# Side-chain requirements of a nanobody interface with a DUF503 protein

The target was a bacterial DUF503 domain-containing protein, possibly a single domain of it, with the sequence: MLLYLELKIFIRSSHSLKDKRQVVHSIKDRLKSRYNLSVSELNSDNKWQTATLGIAYVGQDGKDMERMKRNIEENIYLNGNAEILSVKEEIL

The starting binder was a 114-residue nanobody (VHH): QVQLVETGGGLVQPGGSLRLSCTASGFTFSNNNMTWYRQAPGKQRELVAVINDAGDRTNYTDSVRGRFTISRDNTKNMVYLQMNSLKPEDTAVYYCNVASFDSWGQGTQVTVSS

Co-folded model of the target and the binder:
Amino acid sequence: MLLYLELKIFIRSSHSLKDKRQVVHSIKDRLKSRYNLSVSELNSDNKWQTATLGIAYVGQDGKDMERMKRNIEENIYLNGNAEILSVKEEIL
Amino acid sequence: QVQLVETGGGLVQPGGSLRLSCTASGFTFSNNNMTWYRQAPGKQRELVAVINDAGDRTNYTDSVRGRFTISRDNTKNMVYLQMNSLKPEDTAVYYCNVASFDSWGQGTQVTVSS
């Protein structure tokens, strides 16, 4: 099964586009180092506190997908010092 | 066997406070981050607050920031959620969770109603 997540995140501590890039880079690196998933930043807008991440994960079943979603959320909140504003989810 | 037991919910008026507790067993508590989720009727379960294994990093969803405080006691295998300035929108069943395991407790009901 394929889980696709499109996450809009808010980076409260960001004060510039440089700050945002550093936080997004850190989030992407940590997710890829801990989990077998693909993550990319989607859409470059001029906002320095928001970013959109596209994440793809191949899992075994619905329980595995739910665990991965919780791990991703936890990582973003704890390690990115960021918040999730919206989630678009597809299971293929 | 992972077990998570939530307590401390109840009926409270808007502006009131509650302190939720979660007792955890069946895993090495001090090596795991802990998260509070909530689920209102007809809605998906949503993240409320998260705390790292050491207890020195926390974060919150925006709707509760400044009102709720997550904490943990690794000597007692407990995680807490202090909820202040409660609003009707906070009405939900609250669950503690550890993301690495597929285990949920029964949750504790919080109802905020005048």

Residues are numbered sequentially along each chain, without an antibody numbering scheme. All structures and binding outcomes described here were computed, and none was measured experimentally.

The site centred on a helical stretch of the target bearing charged R70, E73 and E74, followed by the more hydrophobic Y77 and L78. In the starting model, the binder's CDR3 lay near target R70 and N71, its CDR1 reached E74, and its CDR2 covered Y77 and L78. Framework residues also took part, with binder D62 and R65 forming salt bridges to target R12 and E83, respectively. Each step mutated the running best, initially the starting design, and was compared with it.

## Step 1. N59F

Binder N59, in CDR2, hydrogen-bonded to the backbone of target Y77 and A82 and rested against Y77. In essence, N59F pushed predicted binding downward, and it was discarded. The phenylalanine touched target Y77, A82 and E83 but could not replace the hydrogen bonds, and binder Y37 lost its contacts with target R70 and E73. Exposed backbone probably needed a polar partner more than additional nonpolar surface.

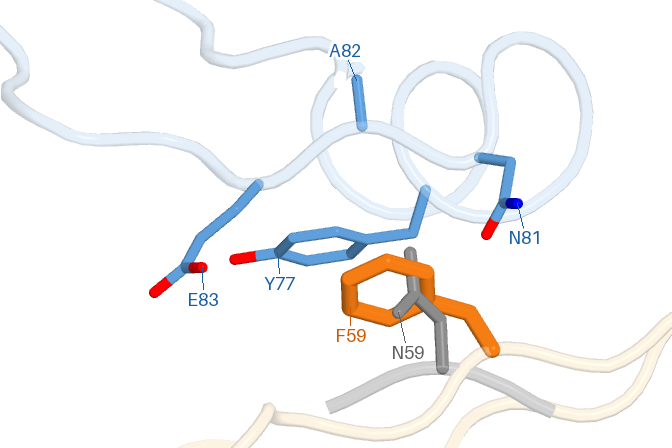
N59F beside target Y77, N81, A82 and E83, with the old side chain in gray, the new one in orange and target residues in blue. Throughout, dashed lines are the polar contacts of just the one model drawn; the discussion ignores those that don't recur across predictions.

## Step 2. N52F

Binder N52, also in CDR2, leaned on target L78. Modelled with the target, the N52F variant appeared a much weaker binder and was set aside. No reliable binding orientation emerged. A phenylalanine might seem a natural partner for leucine, but its ring may have been too large for this position.

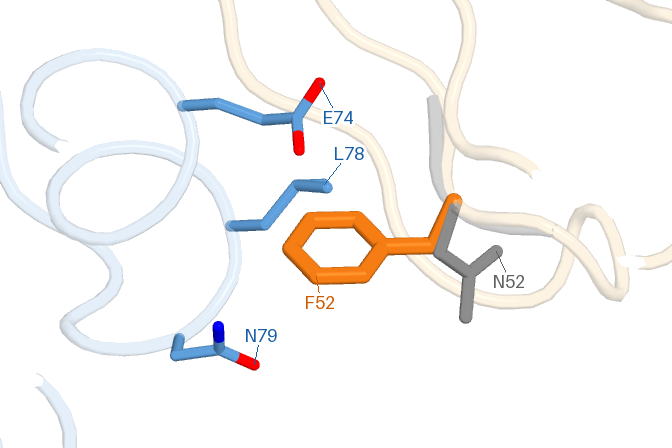
N52F laid onto the earlier design's pose, near target E74, L78 and N79.

## Step 3. V50F+R57M

In CDR2, V50 sat against target Y77 and L78, while R57 only grazed L78 and N79. In summary, V50F+R57M was a large predicted setback and was not kept. F50 extended to target E74 and M57 contacted L78, but binder N33 lost its hydrogen bond to E74, and both N33 and N52 lost L78. The larger ring may have displaced its neighbours, although the two mutations were not separated.

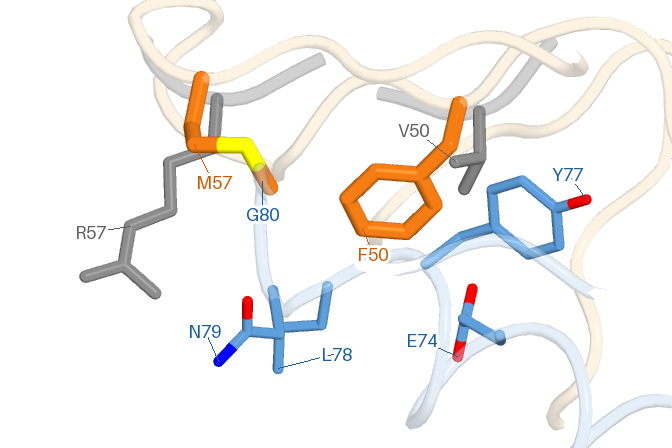
V50F+R57M with target E74, Y77, L78, N79 and G80.

## Step 4. A99R

Binder A99, in CDR3, fitted against target R70 and N71. It would seem that A99R left predicted affinity far lower, so alanine stayed. The variant could not be placed on the target with confidence. A long, positive side chain was plausibly hard to accommodate in a close contact beside a target arginine.

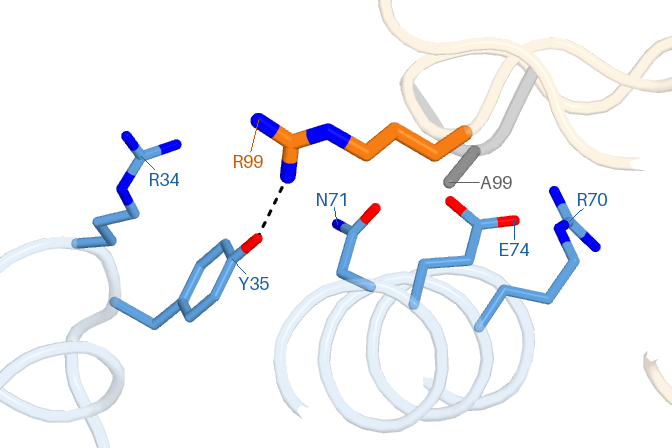
A99R with target R34, Y35, R70, N71 and E74.

## Step 5. N32Q

Binder N32, in CDR1, had no persistent contact with the target. Predicted binding improved after N32Q, and this variant became the running best. The glutamine, one methylene longer, made no persistent contact either. However, binder A99 gained a backbone hydrogen bond to target R70 and a contact with E74. The effect was presumably indirect, perhaps through the seating of the loops, as contacts at position 32 did not explain it.

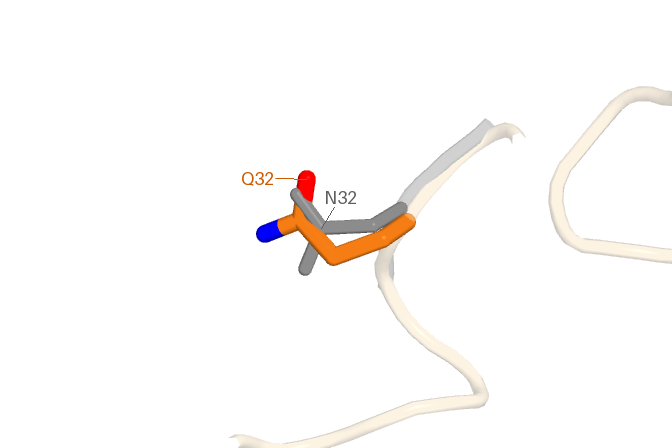
N32Q, with no target residue close enough to be drawn.

## Step 6. N59D+F101L

Binder N59 still bonded to the backbone of target Y77 and A82, and F101, in CDR3, hydrogen-bonded to target R70 through its own backbone. Relative to the running best, N59D+F101L made the predicted interaction much weaker and was dropped. The binder adopted another orientation, with D59 forming a salt bridge to target K8 and touching L85, and L101 brushing H15. Aspartate lacks asparagine's hydrogen-bond donor, which may have mattered, but F101L could also have contributed.

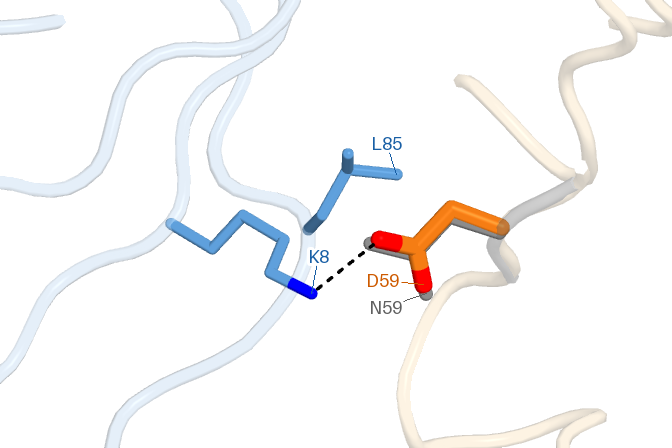
N59D with target K8 and L85, the old binder laid onto the new pose.

## Step 7. N59H+D102Y

This step changed N59 together with D102, a CDR3 residue that now touched target K63 and R67 and formed salt bridges with R67 and R70. Overall, N59H+D102Y drove predicted binding sharply downward and was rejected. The model settled on no dependable arrangement. Replacing a backbone-binding amide and an acid with two rings probably disturbed both ends of the interface.

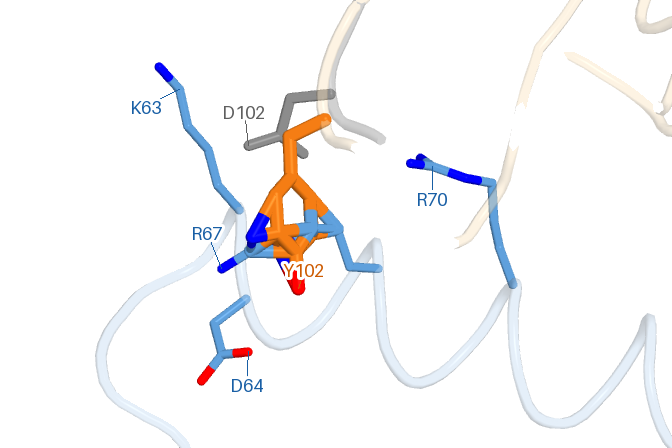
D102Y with target K63, D64, R67 and R70.

## Step 8. A99R+S100G

In CDR3, A99 now contacted target R70, N71 and E74, whereas S100 only skimmed R67 and N71. In the modelled complex, A99R+S100G looked a far weaker binder and was not retained. R99 touched target N71 and hydrogen-bonded to target Y35, but lay near the like charge of R34, and the backbone bond to R70 was gone. G100 remained marginal. As in step 4, arginine seemed poorly suited to these positive surroundings.

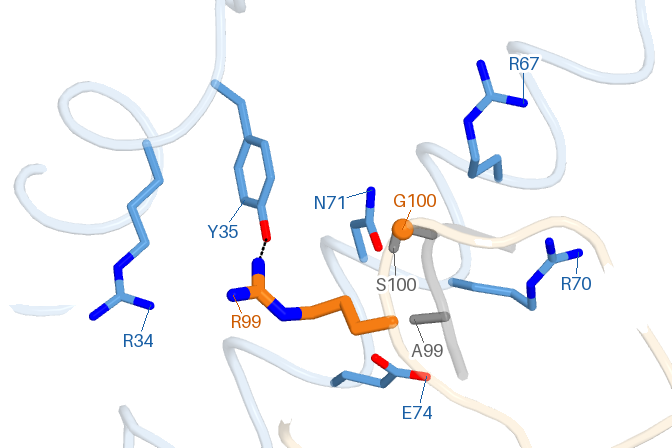
A99R+S100G with target R34, Y35, R67, R70, N71 and E74.

## Step 9. T35A+D102V

Binder T35, in CDR1, made slight contact with target E74, and D102 was paired with target R67 and R70. Taken together, T35A+D102V amounted to a major predicted setback, leaving the running best unchanged. Neither new residue held a lasting contact, binder N33 lost target E74, and binder Y37 lost R70. Nonpolar side chains probably offered little to this charged part of the helix.

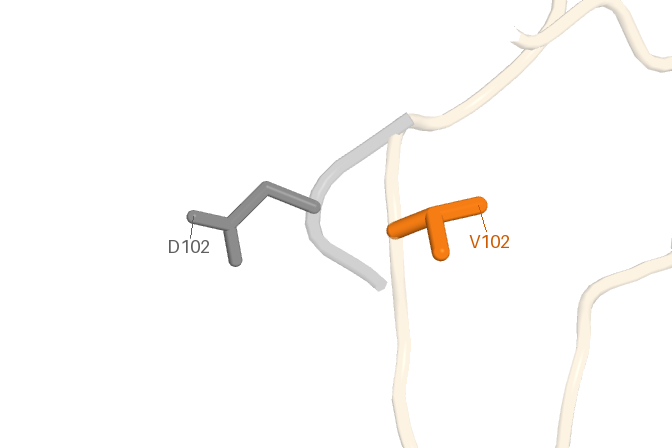
D102V, the old binder laid onto the new pose, with no target residue close enough to be drawn.

## Step 10. I51M+N52W

In CDR2, I51 scarcely reached target L78, against which N52 rested. I51M+N52W appeared to leave computed affinity much lower and was abandoned. No credible pose was obtained. This agreed with step 2 in suggesting little room for a large ring at position 52, although the methionine's share was unknown.

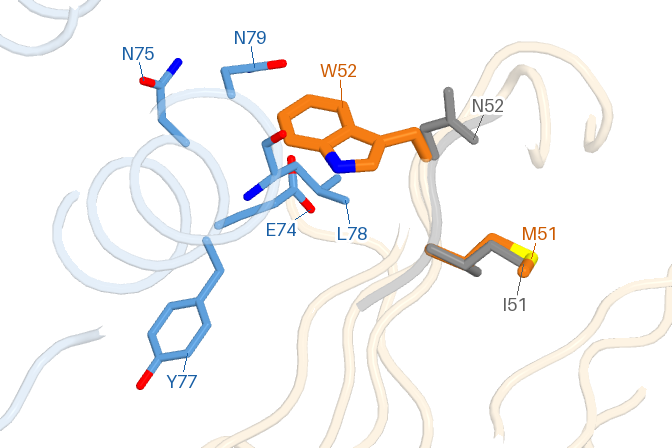
I51M+N52W laid onto the earlier design's pose, near target E74, N75, Y77, L78 and N79.

## Step 11. I51R+A99R

Binder I51 lay at the fringe of target L78, and A99 against target R70, N71 and E74. Predicted binding deteriorated greatly after I51R+A99R, and neither mutation was kept. The binder's placement was again uncertain. Since A99R alone had had the same effect on the starting design, little could be concluded about I51R.

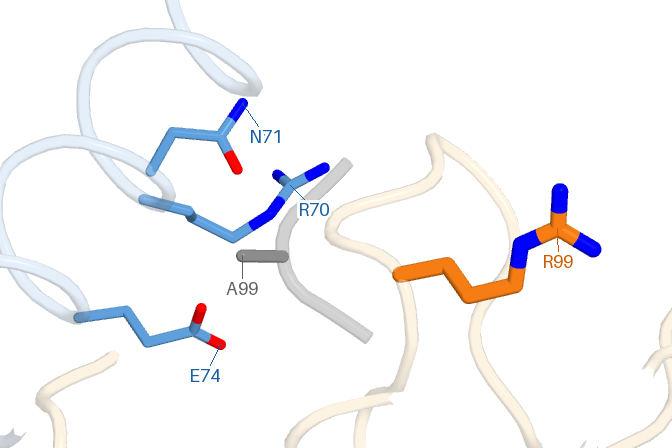
A99R laid onto the earlier design's pose, near target R70, N71 and E74.

## Step 12. V50H+D102W

Binder V50 covered target Y77 and L78, while D102 faced target K63, R67 and R70. Compared with the running best, V50H+D102W weakened the modelled interaction severely and was discarded. No well-defined complex resulted. Histidine brought bulk and polarity to a hydrophobic contact, and tryptophan removed a complementary charge; either might have been responsible.

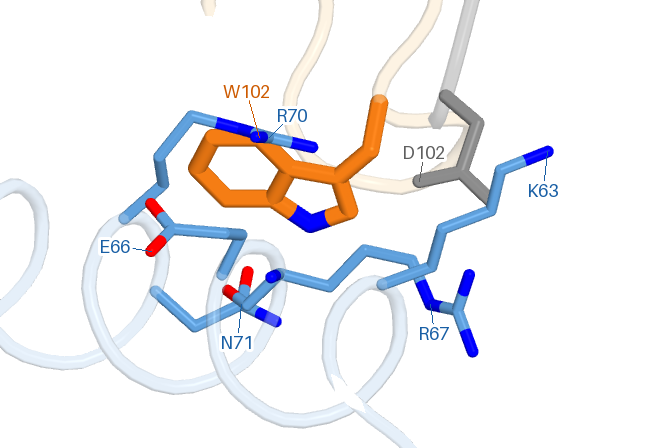
D102W laid onto the earlier design's pose, near target K63, E66, R67, R70 and N71.

## Step 13. D102N

Here binder D102, the salt-bridge partner of target R67 and R70, was exchanged for its uncharged amide counterpart. Put simply, D102N sent predicted binding far downward, and aspartate was retained. The binder shifted to a different pose, in which N102 only brushed target V87. Because size was nearly conserved, the negative charge probably helped to hold this particular design in place.

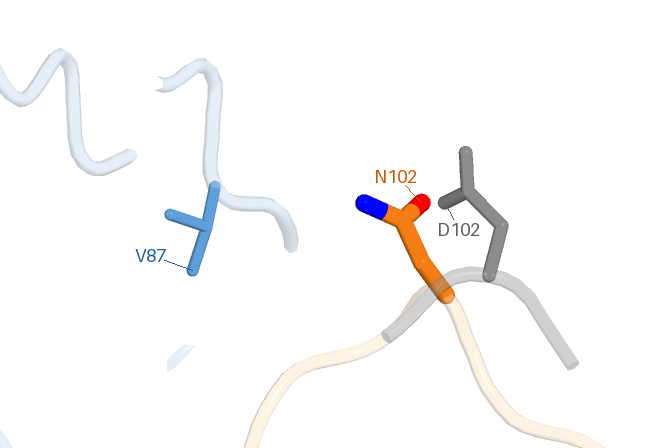
D102N with target V87, the old binder laid onto the new pose.

## Step 14. N52H+S100G

Binder N52 contacted target L78, and S100 lightly touched target R67 and N71. Modelled in complex, the N52H+S100G variant was seemingly a weaker binder and was not carried forward. In an altered orientation, H52 hydrogen-bonded to target Y77, E83 and the backbone of I84, while G100 grazed K8 and S86. These bonds evidently did not compensate for leaving the original arrangement, which a ring at position 52 or a more flexible CDR3 may have disfavoured.

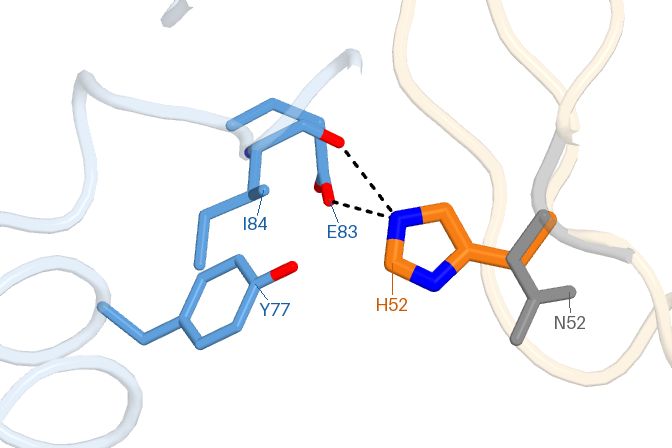
N52H with target Y77, E83 and I84, the old binder laid onto the new pose.

## Step 15. N97R+S100D

In CDR3, N97 hydrogen-bonded to target R70, and S100 lay at the margin of R67 and N71. In sum, N97R+S100D was a predicted improvement and, with N32Q, became the running best. R97 lay along target R70, hydrogen-bonded to N71 and formed a salt bridge with E74, while D100 formed another with R34. Binder T35 and Y37 took over hydrogen bonding to E74 from N33. Each new charge found an opposite partner, which probably explained the gain, though neither mutation was tested alone.

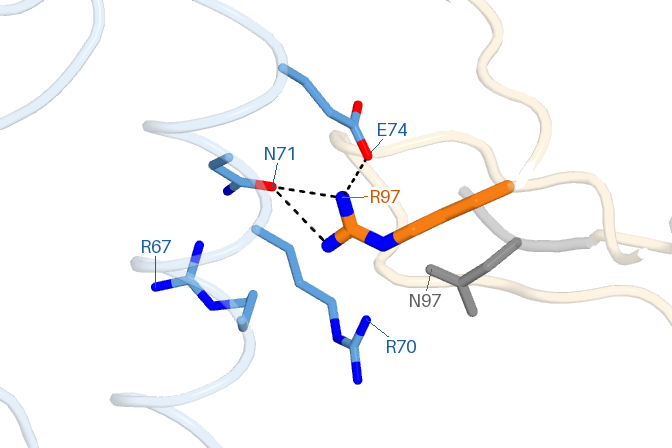
N97R with target R67, R70, N71 and E74.

## Step 16. R97K+D102G

Binder R97 engaged target R70, N71 and E74, whereas D102 now merely rested on target R67. R97K+D102G seemed to leave predicted affinity far lower and was rejected. K97 kept the salt bridge to E74 but lacked the bond to N71, and G102 hardly reached R67. Binder T35 also lost its hydrogen bond to E74. Lysine may have been unable to reproduce arginine's branched hydrogen bonding, and glycine may have loosened the loop.

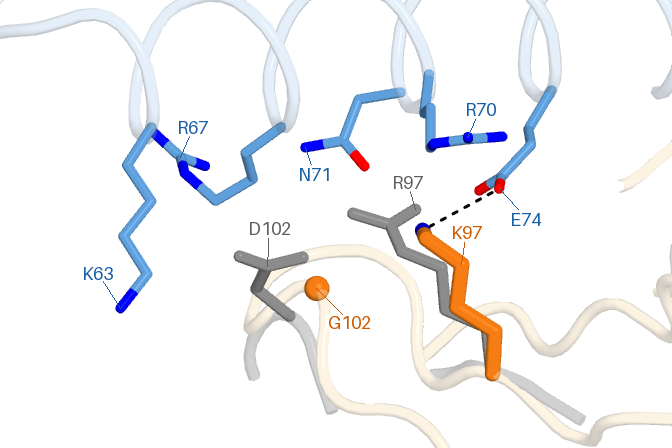
R97K+D102G with target K63, R67, R70, N71 and E74.

## Step 17. R57Y+D102K

Binder R57 touched target L78 near the like charge of target R30, and D102 lay against target R67. Predicted binding remained comparable after R57Y+D102K, so the running best stood. Y57 kept L78 and hydrogen-bonded to the backbone of target N81, K102 contacted target D64 and R67, and binder T35 lost its bond to E74. Position 102 may have become more tolerant once its salt bridges were gone, or gains at position 57 may have offset a loss.

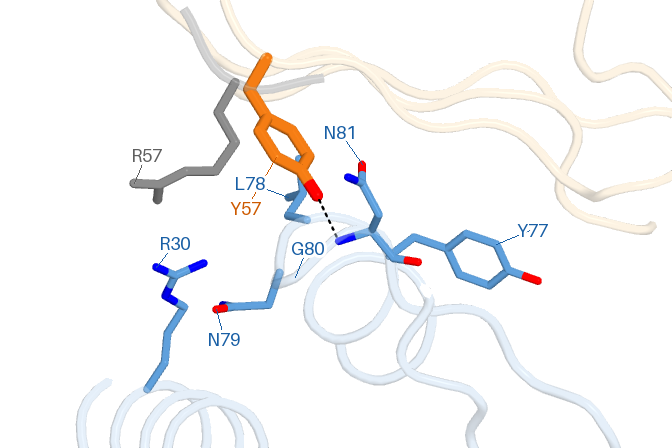
R57Y with target R30, Y77, L78, N79, G80 and N81.

## The final design and the requirements of the site

The best design overall was that of step 15, carrying N32Q+N97R+S100D: QVQLVETGGGLVQPGGSLRLSCTASGFTFSNQNMTWYRQAPGKQRELVAVINDAGDRTNYTDSVRGRFTISRDNTKNMVYLQMNSLKPEDTAVYYCRVADFDSWGQGTQVTVSS

Its interface was modelled with confidence, and its predicted binding was far better than that of the starting design.

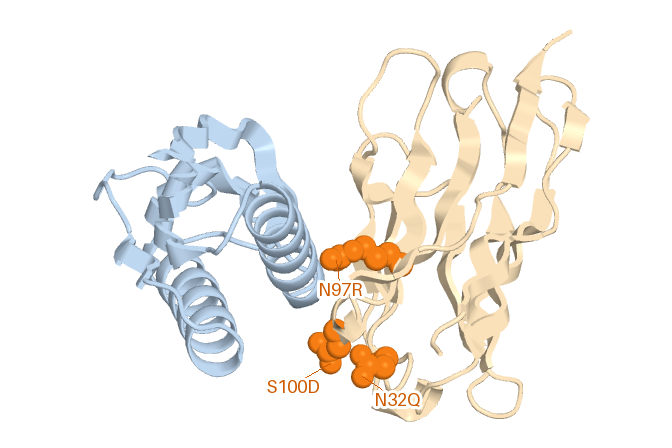
The final complex, with the target in pale blue, the binder in pale orange and side chains that differ from the start as orange spheres.

On the charged part of the site, the predictions favoured matched partners: arginine at binder position 97, reaching target N71 and E74, together with aspartate at 100, facing target R34. The hydroxyls of binder T35 and Y37 completed the bonding around E74, and framework W104 lay on target R70. Glutamine at 32 helped without a steady contact of its own. Aspartate at 102 was favoured while it paired with target R67 and R70, although lysine was later tolerated alongside R57Y.

Around target Y77 and L78, the predictions favoured the existing compact side chains: leucine at binder position 47, valine at 50, and asparagine at 52 and 59, the last bonding to the target backbone. Binder R65 kept its salt bridge to target E83. They argued against rings at 50 or 52, replacement of N59, and arginine in place of A99, with the caveat that several of these mutations were seen only in pairs.